# Designing a minibinder for PilT

The target is the twitching motility protein PilT from Marichromatium.

Target sequence: MSDTPKALFDVTVLTAAMTTESAGNDPARAAFTLVTDGRVRGYVCASAIDALHDFLARSQGQRQARGALDRLRTLFEIAPVDAGIVDAAIGLGWDYFDDALTHECARAQGLDYLITVNPEDFPGSALKVQPPEAFVRELHG

Starting binder sequence: MSEIAELIARLLERNPEIPVIRVDASSPEGRKALFYPYYDGDELVLESVSRGRIESVRLDGAAEFASEYPDSLLAALRERLA

Folding the sequences together gives this model.
């Protein structure tokens, strides 16, 4: 029997989903809604949380940032980062370390998908690395 | 004030009801970046999100905005204001 898909959402998708008021044509918001609806088990890399908080605090204020993170934590699980994950990310030798760390965080957690607006920044991945519009299309059938 | 900063200020002025505006741009190689302009007090700030990171740049004062997306960002801003 198939299980609920497990997907890590990177900061490119999370910032878009968490700041868009309308769910209309925005693929990042639509992908986020799959988690809200229980269709997907959503994960965020622990290394992204501080940057996400600071982004929300600078753009919308401290109170709004804390509220948004509270809501995120009711919906999303944290994919942890330890020394082994850091070492594995260094070993990838990718152009952008933040992407390497995100990828190894998802791989170590045994996730099925990594959702990002730039899937080409994750070369040779064994994960299903998809932009949000392709992910939404796949889950809706 | 640079052209990017001026266009952003106009975009924010024309859309006061939108709490966080997003402008999407692509590098010449096709890599996407998401830009989120806002005012931090009187200072115009641009958040750039790409490559798994968030980067904040102030657009007022002595520093010119530098980005690998300047042509695409300008085009997107002009389109939004048209």
């Amino acid at each position: 029997m198939s299980d609920t898909p497990k997907a890590l959402f990177d900061v490119t998708v999370l910032t878009a989903a968490m700041t868009t008021e309308s769910a209309g044509n925005d693929p990042a918001r639509a992908a986020f809604t799959l988690v809200t609806d229980g269709r997907v088990r959503g994960y965020v890399c622990a290394s992204a949380i501080d940057a996400l908080h600071d982004f929300l605090a600078r753009s919308q204020g401290q109170r709004q940032a804390r509220g948004a993170l509270d809501r995120l934590r009711t919906l999303f699980e944290i994919a942890p980062v330890d020394a082994g994950i850091v070492d594995a990310a260094i070993g990838l030798g990718w152009d952008y370390f933040d992407d390497a760390l995100t990828h190894e965080c998802a791989r170590a957690q045994g996730l099925d998908y990594l959702i990002t607006v730039n899937p080409e920044d994750f070369p040779g991945s064994a994960l299903k690395v998809q932009p949000p519009e392709a992910f939404v299309r796949e889950l809706h059938g | 004030m640079s052209e990017i900063a001026e266009l952003i200020a106009r975009l924010l002025e024309r859309n006061p009801e939108i709490p966080v505006i997003r402008v999407d741009a692509s590098s010449p190689e096709g890599r996407k970046a998401l830009f989120y302009p806002y005012y931090d007090g009187d200072e115009l700030v641009l958040e750039s999100v790409s490559r798994g990171r968030i980067e904040s740049v102030r657009l007022d004062g002595a520093a010119e905005f530098a980005s690998e997306y300047p042509d695409s960002l300008l085009a997107a801003l002009r389109e939004r204001l048209a």

Every structure and binding outcome here is a computed prediction rather than a measurement.

## Variant 1

What happens to binding if we change the binder's K to Y at position 32, Y to F at 38, R to P at 51 and I to R at 54? Predicted binding gets much weaker, so the starting binder remains our parent sequence.

The variant cannot be placed reliably on the target. In the parent sequence, K32 forms a salt bridge with target E133, and I54 nestles against target V11, T15, A51 and F55. Removing that bridge or putting a charge into this largely nonpolar patch could hurt, but neither is tested alone.

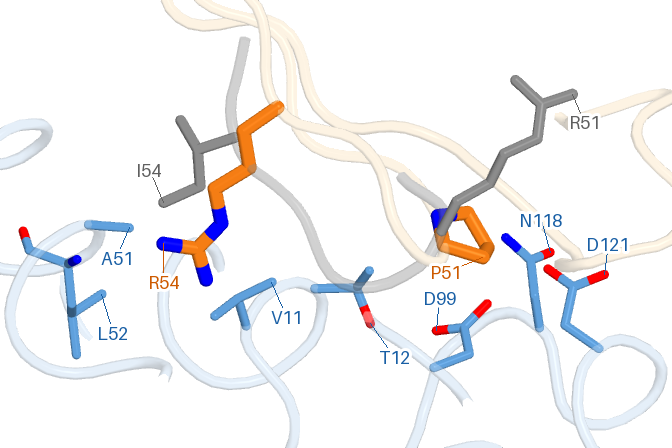
I to R at position 54 and R to P at 51, overlaid on the parent's pose, with old side chains gray, new ones orange and target residues, including V11, A51 and D99, blue. Only one of the repeated predictions is pictured each time, with dashes for its possible hydrogen bonds; the text counts only contacts that most of the models share.

## Variant 2

Can E to Q at position 47 be regarded as beneficial for engaging the target? Yes, it is predicted to be beneficial, and this becomes the parent sequence.

On the binder's third strand, E47 rests against target F55 and forms a salt bridge with target R58. Glutamine touches both without the charge. Perhaps the bridge does not repay the cost of drawing a carboxylate out of water beside an aromatic ring.

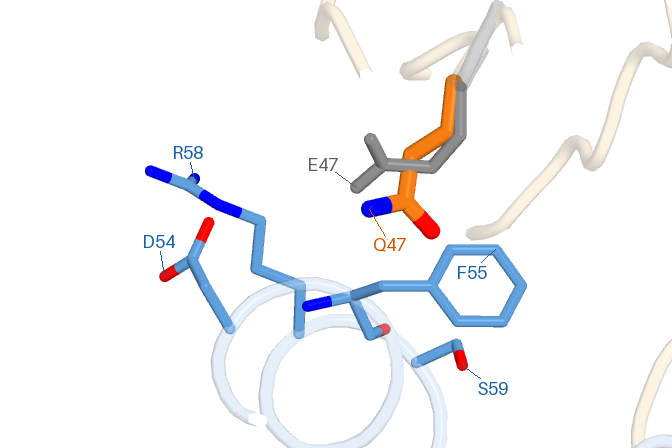
E to Q at position 47, beside target D54, F55, R58 and S59.

## Variant 3

How would you characterise the effect of Y to R at position 39 with E to D at 68? Neutral: modelled binding is essentially unaltered, and we keep the parent sequence.

Neither strand position 39 nor loop position 68 holds a lasting contact with the target, before or after. Binder R31 slips off target Y96 at no evident cost.

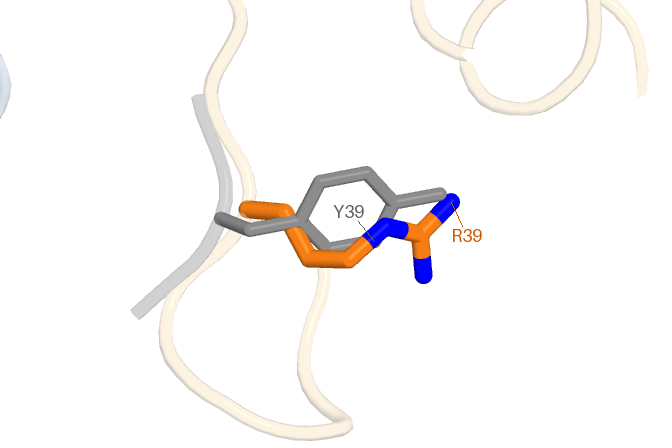
Y to R at position 39, with no target residue close enough to draw.

## Variant 4

Is binding lost with G to Y at position 52? Yes, predicted binding declines sharply.

The backbone of binder G52 hydrogen-bonds to target D99. Tyrosine bonds to and leans on target D98 instead, while binder R53 loses its packing and salt bridge there. A new bridge from binder R51 to target D99 does not compensate. This loop probably depends on glycine's small size or backbone freedom.

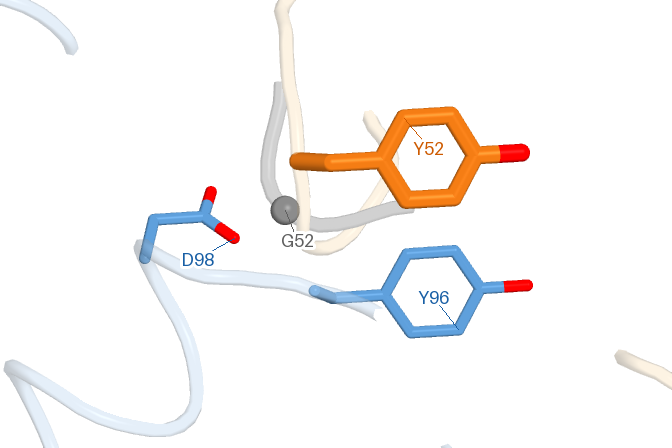
G to Y at position 52 near target Y96 and D98, with the old binder overlaid on the new pose.

## Variant 5

What do R to Y at position 22, K to Q at 32, S to F at 50 and R to I at 51 do to affinity? They are predicted to lower it greatly.

No trustworthy complex emerges. Binder R22 and K32 normally pair with target D26 and E133, and neutral replacements cannot form those salt bridges. That is a plausible cause, though the bulky ring at 50 and the replacement at 51 may also matter.

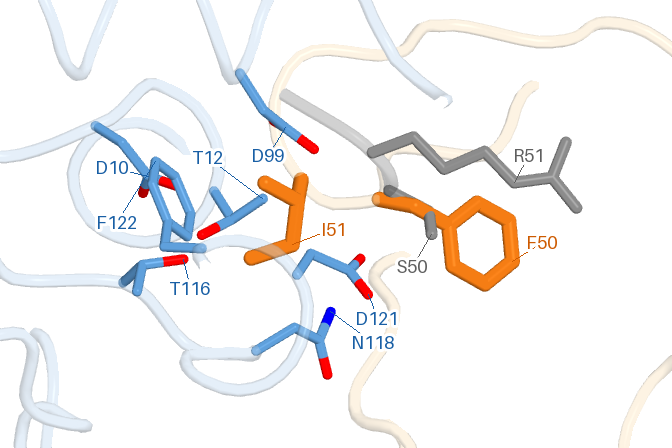
R to I at position 51 and S to F at 50, near target T12, D99, N118 and D121.

## Variant 6

What happens if we go with A to E at position 9 and D to E at 60? Computed binding gets much weaker, and the binder's placement becomes uncertain.

Both positions lie in binder helices and have no regular target partner in the parent sequence, so the contacts do not explain this result.

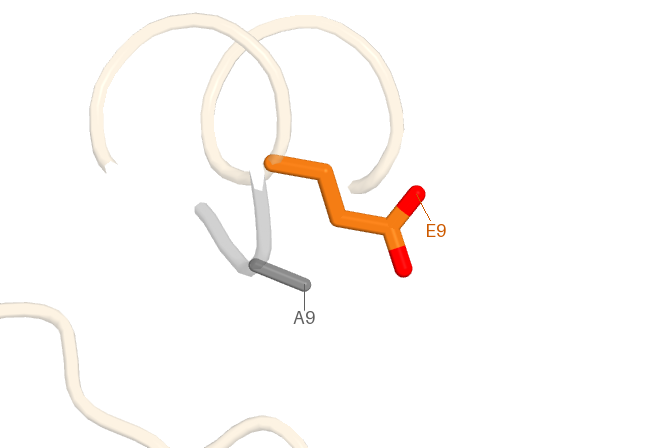
A to E at position 9, with no target residue within drawing range.

## Variant 7

Can I to H at position 21 be regarded as beneficial? No, it is predicted to be highly detrimental, leaving no dependable binding arrangement.

Binder I21 has no consistent target contact, but its neighbours V20 and R22 both engage the target. We might infer that isoleucine supports this loop from within, in a way the more polar histidine cannot.

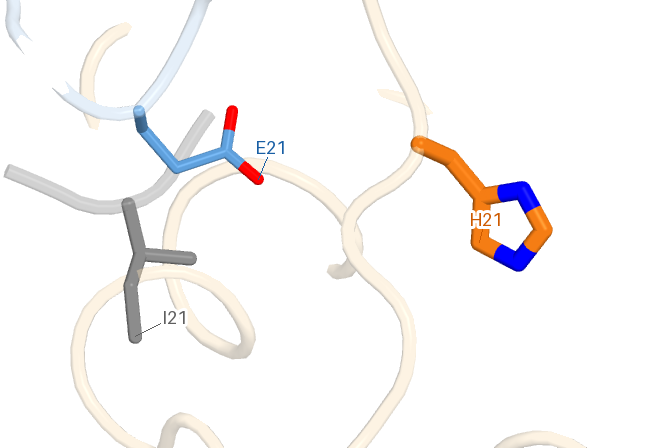
I to H at position 21, overlaid on the parent's pose near target E21.

## Variant 8

How would you characterise I to H at position 21, K to Y at 32, L to H at 34 and Y to N at 38? Very unfavourable: predicted binding suffers badly.

The complex is again unresolved. The replacements endanger the packing of binder L34 on target T12, and of binder Y38 on target R58 and S59. However, histidine at 21 is damaging by itself, so we learn little about the other three.

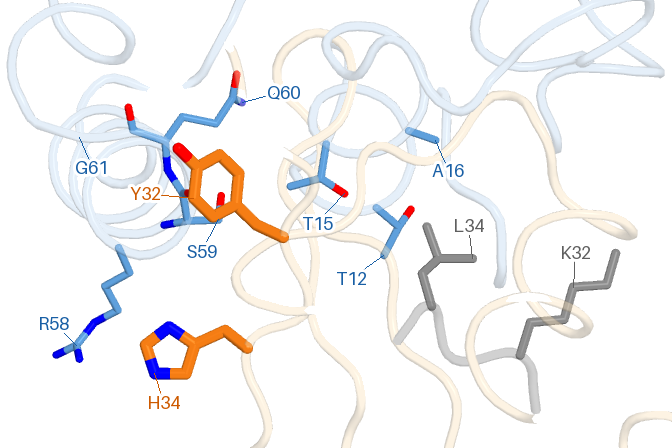
K to Y at position 32 and L to H at 34, overlaid on the parent's pose, with target residues including T12, T15 and A16.

## Variant 9

Is binding lost with R to K at position 31, Q to M at 47, R to Q at 51 and R to Y at 80? Yes, modelled binding declines steeply.

Binder K31 keeps the salt bridge to target D121 but lacks arginine's contact with target Y96. Binder M47 reaches target S59 as binder Y38 leaves it. Binder Q51 still touches target Y96, and position 80 stays uninvolved. These modest changes do not readily explain so large a drop.

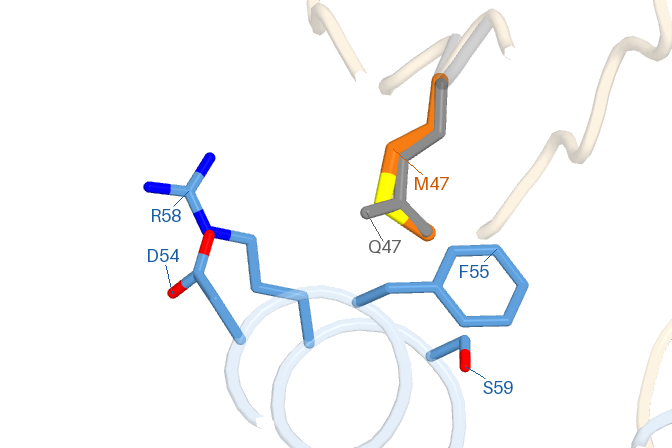
Q to M at position 47, beside target F55, R58 and S59.

## Variant 10

What do S to T at position 26, Y to R at 39, L to M at 46 and A to R at 75 do to affinity? They raise predicted affinity, and all four enter the parent sequence.

None engages the target steadily, but binder Q47 gains a hydrogen bond to the backbone of target F55. Its neighbour M46 might adjust the strand, although no single replacement can take the credit.

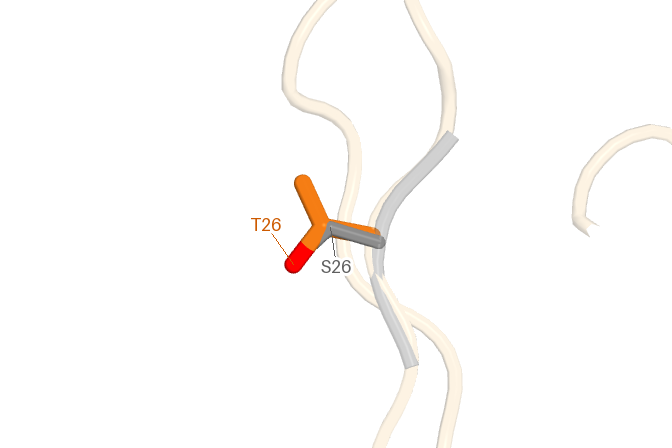
S to T at position 26, with no target residue near enough to show.

## Variant 11

What happens with Q to M at position 47, V to G at 49, R to M at 51 and I to M at 54? Predicted binding gets far weaker, and the parent sequence stays.

Binder V49 covers target V11, T12 and T15, whereas glycine only grazes T12. Binder I54 fits among target V11, T15, A51, L52 and F55, whereas methionine retains only F55. Although binder M51 finds new partners, the binder shifts, plausibly because its central nonpolar packing has thinned.

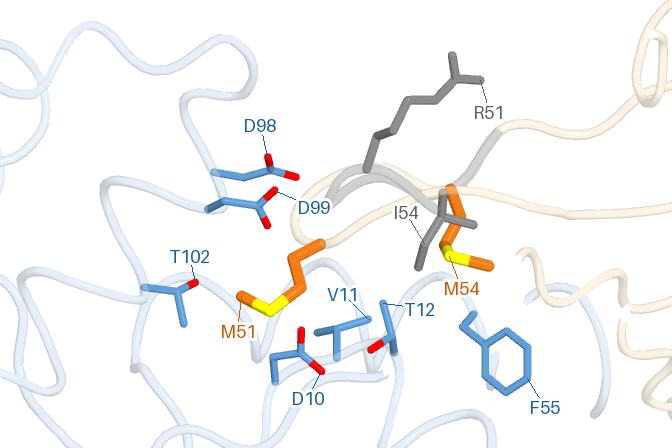
R to M at position 51 and I to M at 54 near target V11, F55, D98 and T102, with the old binder overlaid on the new pose.

## Variant 12

Can R to H at position 31 with Y to E at 36 be considered beneficial? No, the pair is strongly detrimental in the prediction.

Binder Y36, on the second strand, lies against target T15 and F55 and hydrogen-bonds to target T15 and the A16 backbone. Glutamate keeps only F55, bonding to target S59 instead. Binder H31 trades the salt bridge with target D121 for hydrogen bonds to it and target N118. Either replacement could contribute.

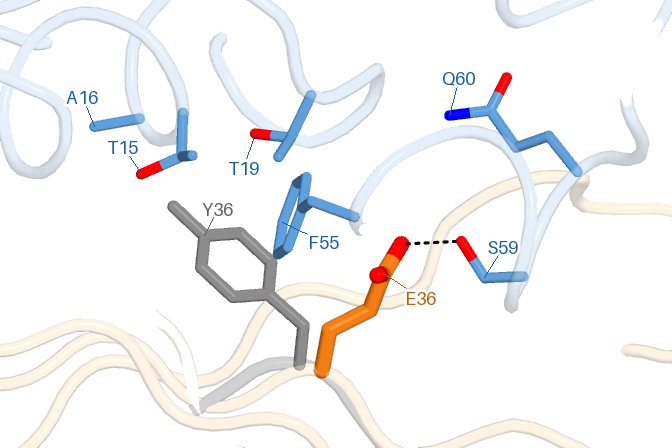
Y to E at position 36, among target T15, A16, F55 and S59.

## Variant 13

How would you characterise Y to S at position 36 alone? Very unfavourable: computed binding suffers greatly.

Serine still touches target F55, but loses the hydrogen bonds to target T15 and A16. Nearby, binder L34 moves from target T12 to A16, and binder I54 leaves target V11. A hydroxyl alone seems insufficient without the ring that positions it and fills the space.

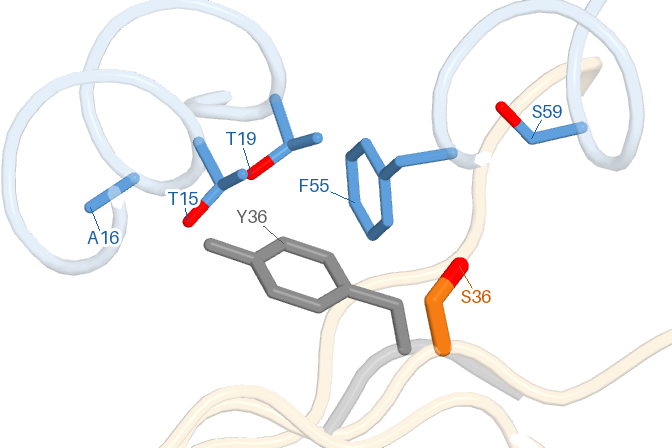
Y to S at position 36, among target T15, A16, T19 and F55.

## Variant 14

Is binding lost with R to E at position 22, G to E at 30, Q to I at 47 and S to E at 56? Yes, predicted binding falls a long way.

Reversing the charge at binder position 22 removes its salt bridge with target D26. Binder K32 also loses its bridge to target E133, and binder I47 keeps only the packing on target F55. Together these losses appear to outweigh a new bridge between binder E56 and target R58.

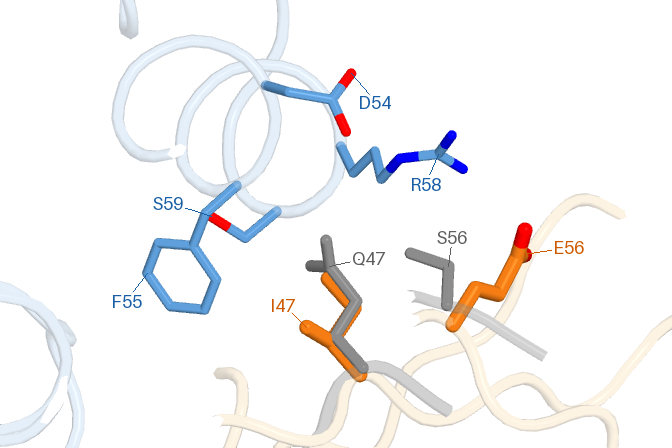
Q to I at position 47 and S to E at 56, beside target F55 and R58.

## Variant 15

What do I to R at position 18, R to N at 22, Y to W at 38 and S to Y at 56 do to affinity? They lower expected affinity severely.

Binder W38 keeps tyrosine's partners, while binder R18 and Y56 settle against target E21 and R58 respectively. Yet binder N22 gives up target A16 and D26, and binder V20 leaves target T19 and Q60 for S59. Disturbance of this loop is again a suspect, though not isolated.

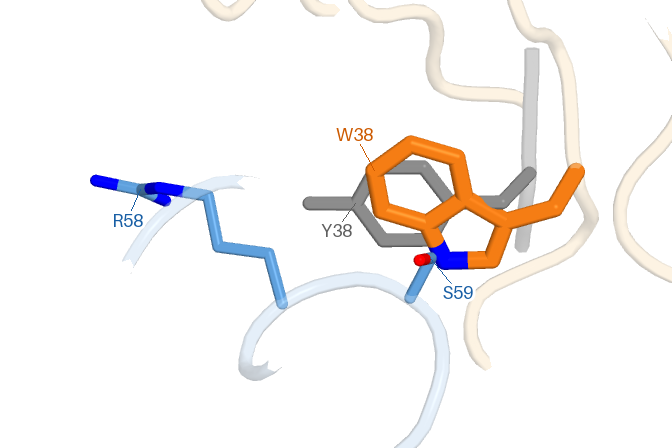
Y to W at position 38, beside target R58 and S59.

## Variant 16

What happens if we go with Q to A at position 47 and P to S at 70? Predicted binding improves, and both join the parent sequence.

Alanine still touches target F55 but gives up glutamine's hydrogen bond and its contact with target R58. Meanwhile, binder Y38, V20 and P19 gain target F55, S59 and Q60 respectively. A smaller side chain may let the surfaces settle closer, though binder S70, in a helix outside the interface, could help indirectly.

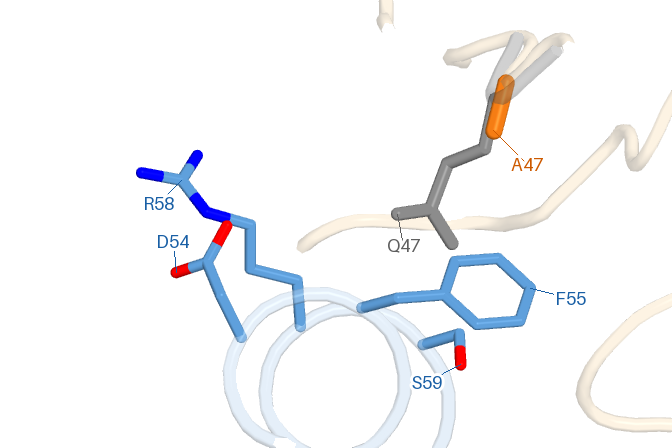
Q to A at position 47, beside target F55, R58 and S59.

## Variant 17

Can I to N at position 21 with Y to Q at 36 be regarded as beneficial? No, it is predicted to be severely detrimental, with no convincing placement on the target.

In the parent sequence, Y36 now packs against target T15, T19 and F55 while hydrogen-bonding to target T15 and A16. Glutamine probably cannot do both jobs. Each position has also been sensitive on its own, so we cannot divide the blame.

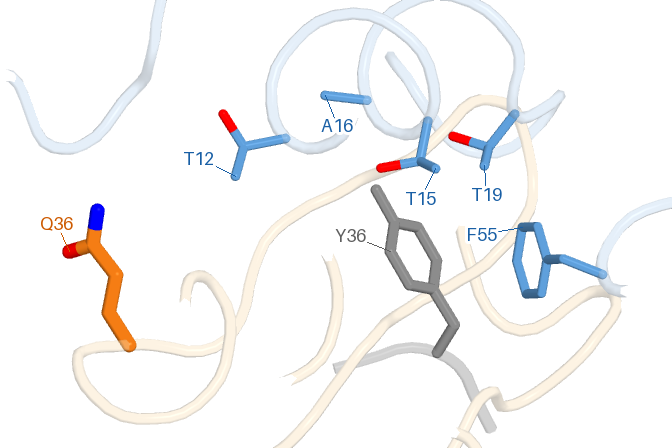
Y to Q at position 36, overlaid on the parent's pose near target T15, A16, T19 and F55.

## Variant 18

How would you characterise A to R at position 47 with I to V at 54? Unfavourable: modelled binding suffers, though less than in the other setbacks, and neither replacement is kept.

Binder R47 adds hydrogen bonds to target S59 and the F55 backbone, but the contacts gained in variant 16 disappear. The shorter binder V54 retains target F55 while losing target T15, A51 and L52. Close packing seems to be worth more here than extra hydrogen bonds.

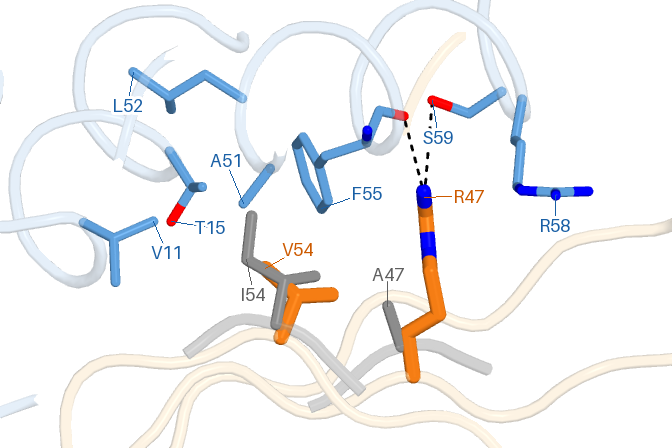
I to V at position 54 and A to R at 47, with target T15, A51, L52, F55 and S59.

## What does this target want from a binder?

The best design is variant 16, predicted to bind far better than the start. It carries S to T at position 26, Y to R at 39, L to M at 46, E to A at 47, P to S at 70 and A to R at 75.

Final binder sequence: MSEIAELIARLLERNPEIPVIRVDATSPEGRKALFYPYRDGDELVMASVSRGRIESVRLDGAAEFASEYSDSLLRALRERLA

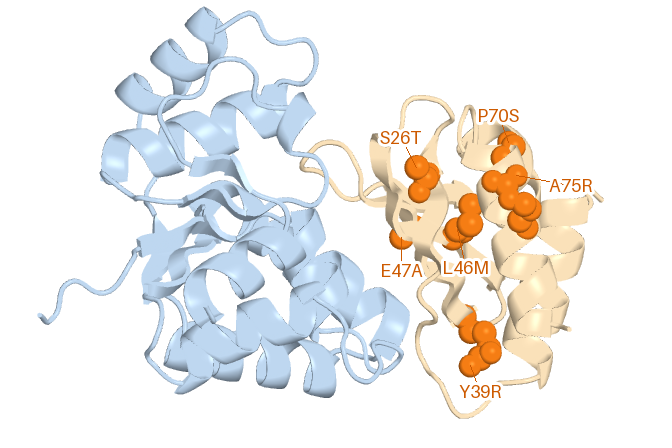
The whole final complex, with the target pale blue, the binder pale orange and side chains that differ from the start as orange spheres.

The predictions favour close packing over target T15, F55 and their neighbours. On the binder, that means tyrosine at 36, an aromatic ring at 38, and branched nonpolar side chains at V20, L34, V49 and I54. Position 47 does best as a small, neutral alanine, tested only together with serine at 70.

Around this centre, they favour positive charges facing the target's acidic residues: binder R22, R31, K32 and R53 pair with target D26, D121, E133 and D98 respectively. Support for these pairs comes from modelled contacts and combined replacements, whereas single replacements directly support keeping binder I21, Y36 and G52.

The predictions argue against bulk at binder position 52, loss of the ring at 36, polar residues at 21 and, less directly, trimming 49 or 54 or removing the charge at 22. They also give no reason to trade a snug fit for an extra hydrogen bond, or to assume that positions outside the interface are free to change.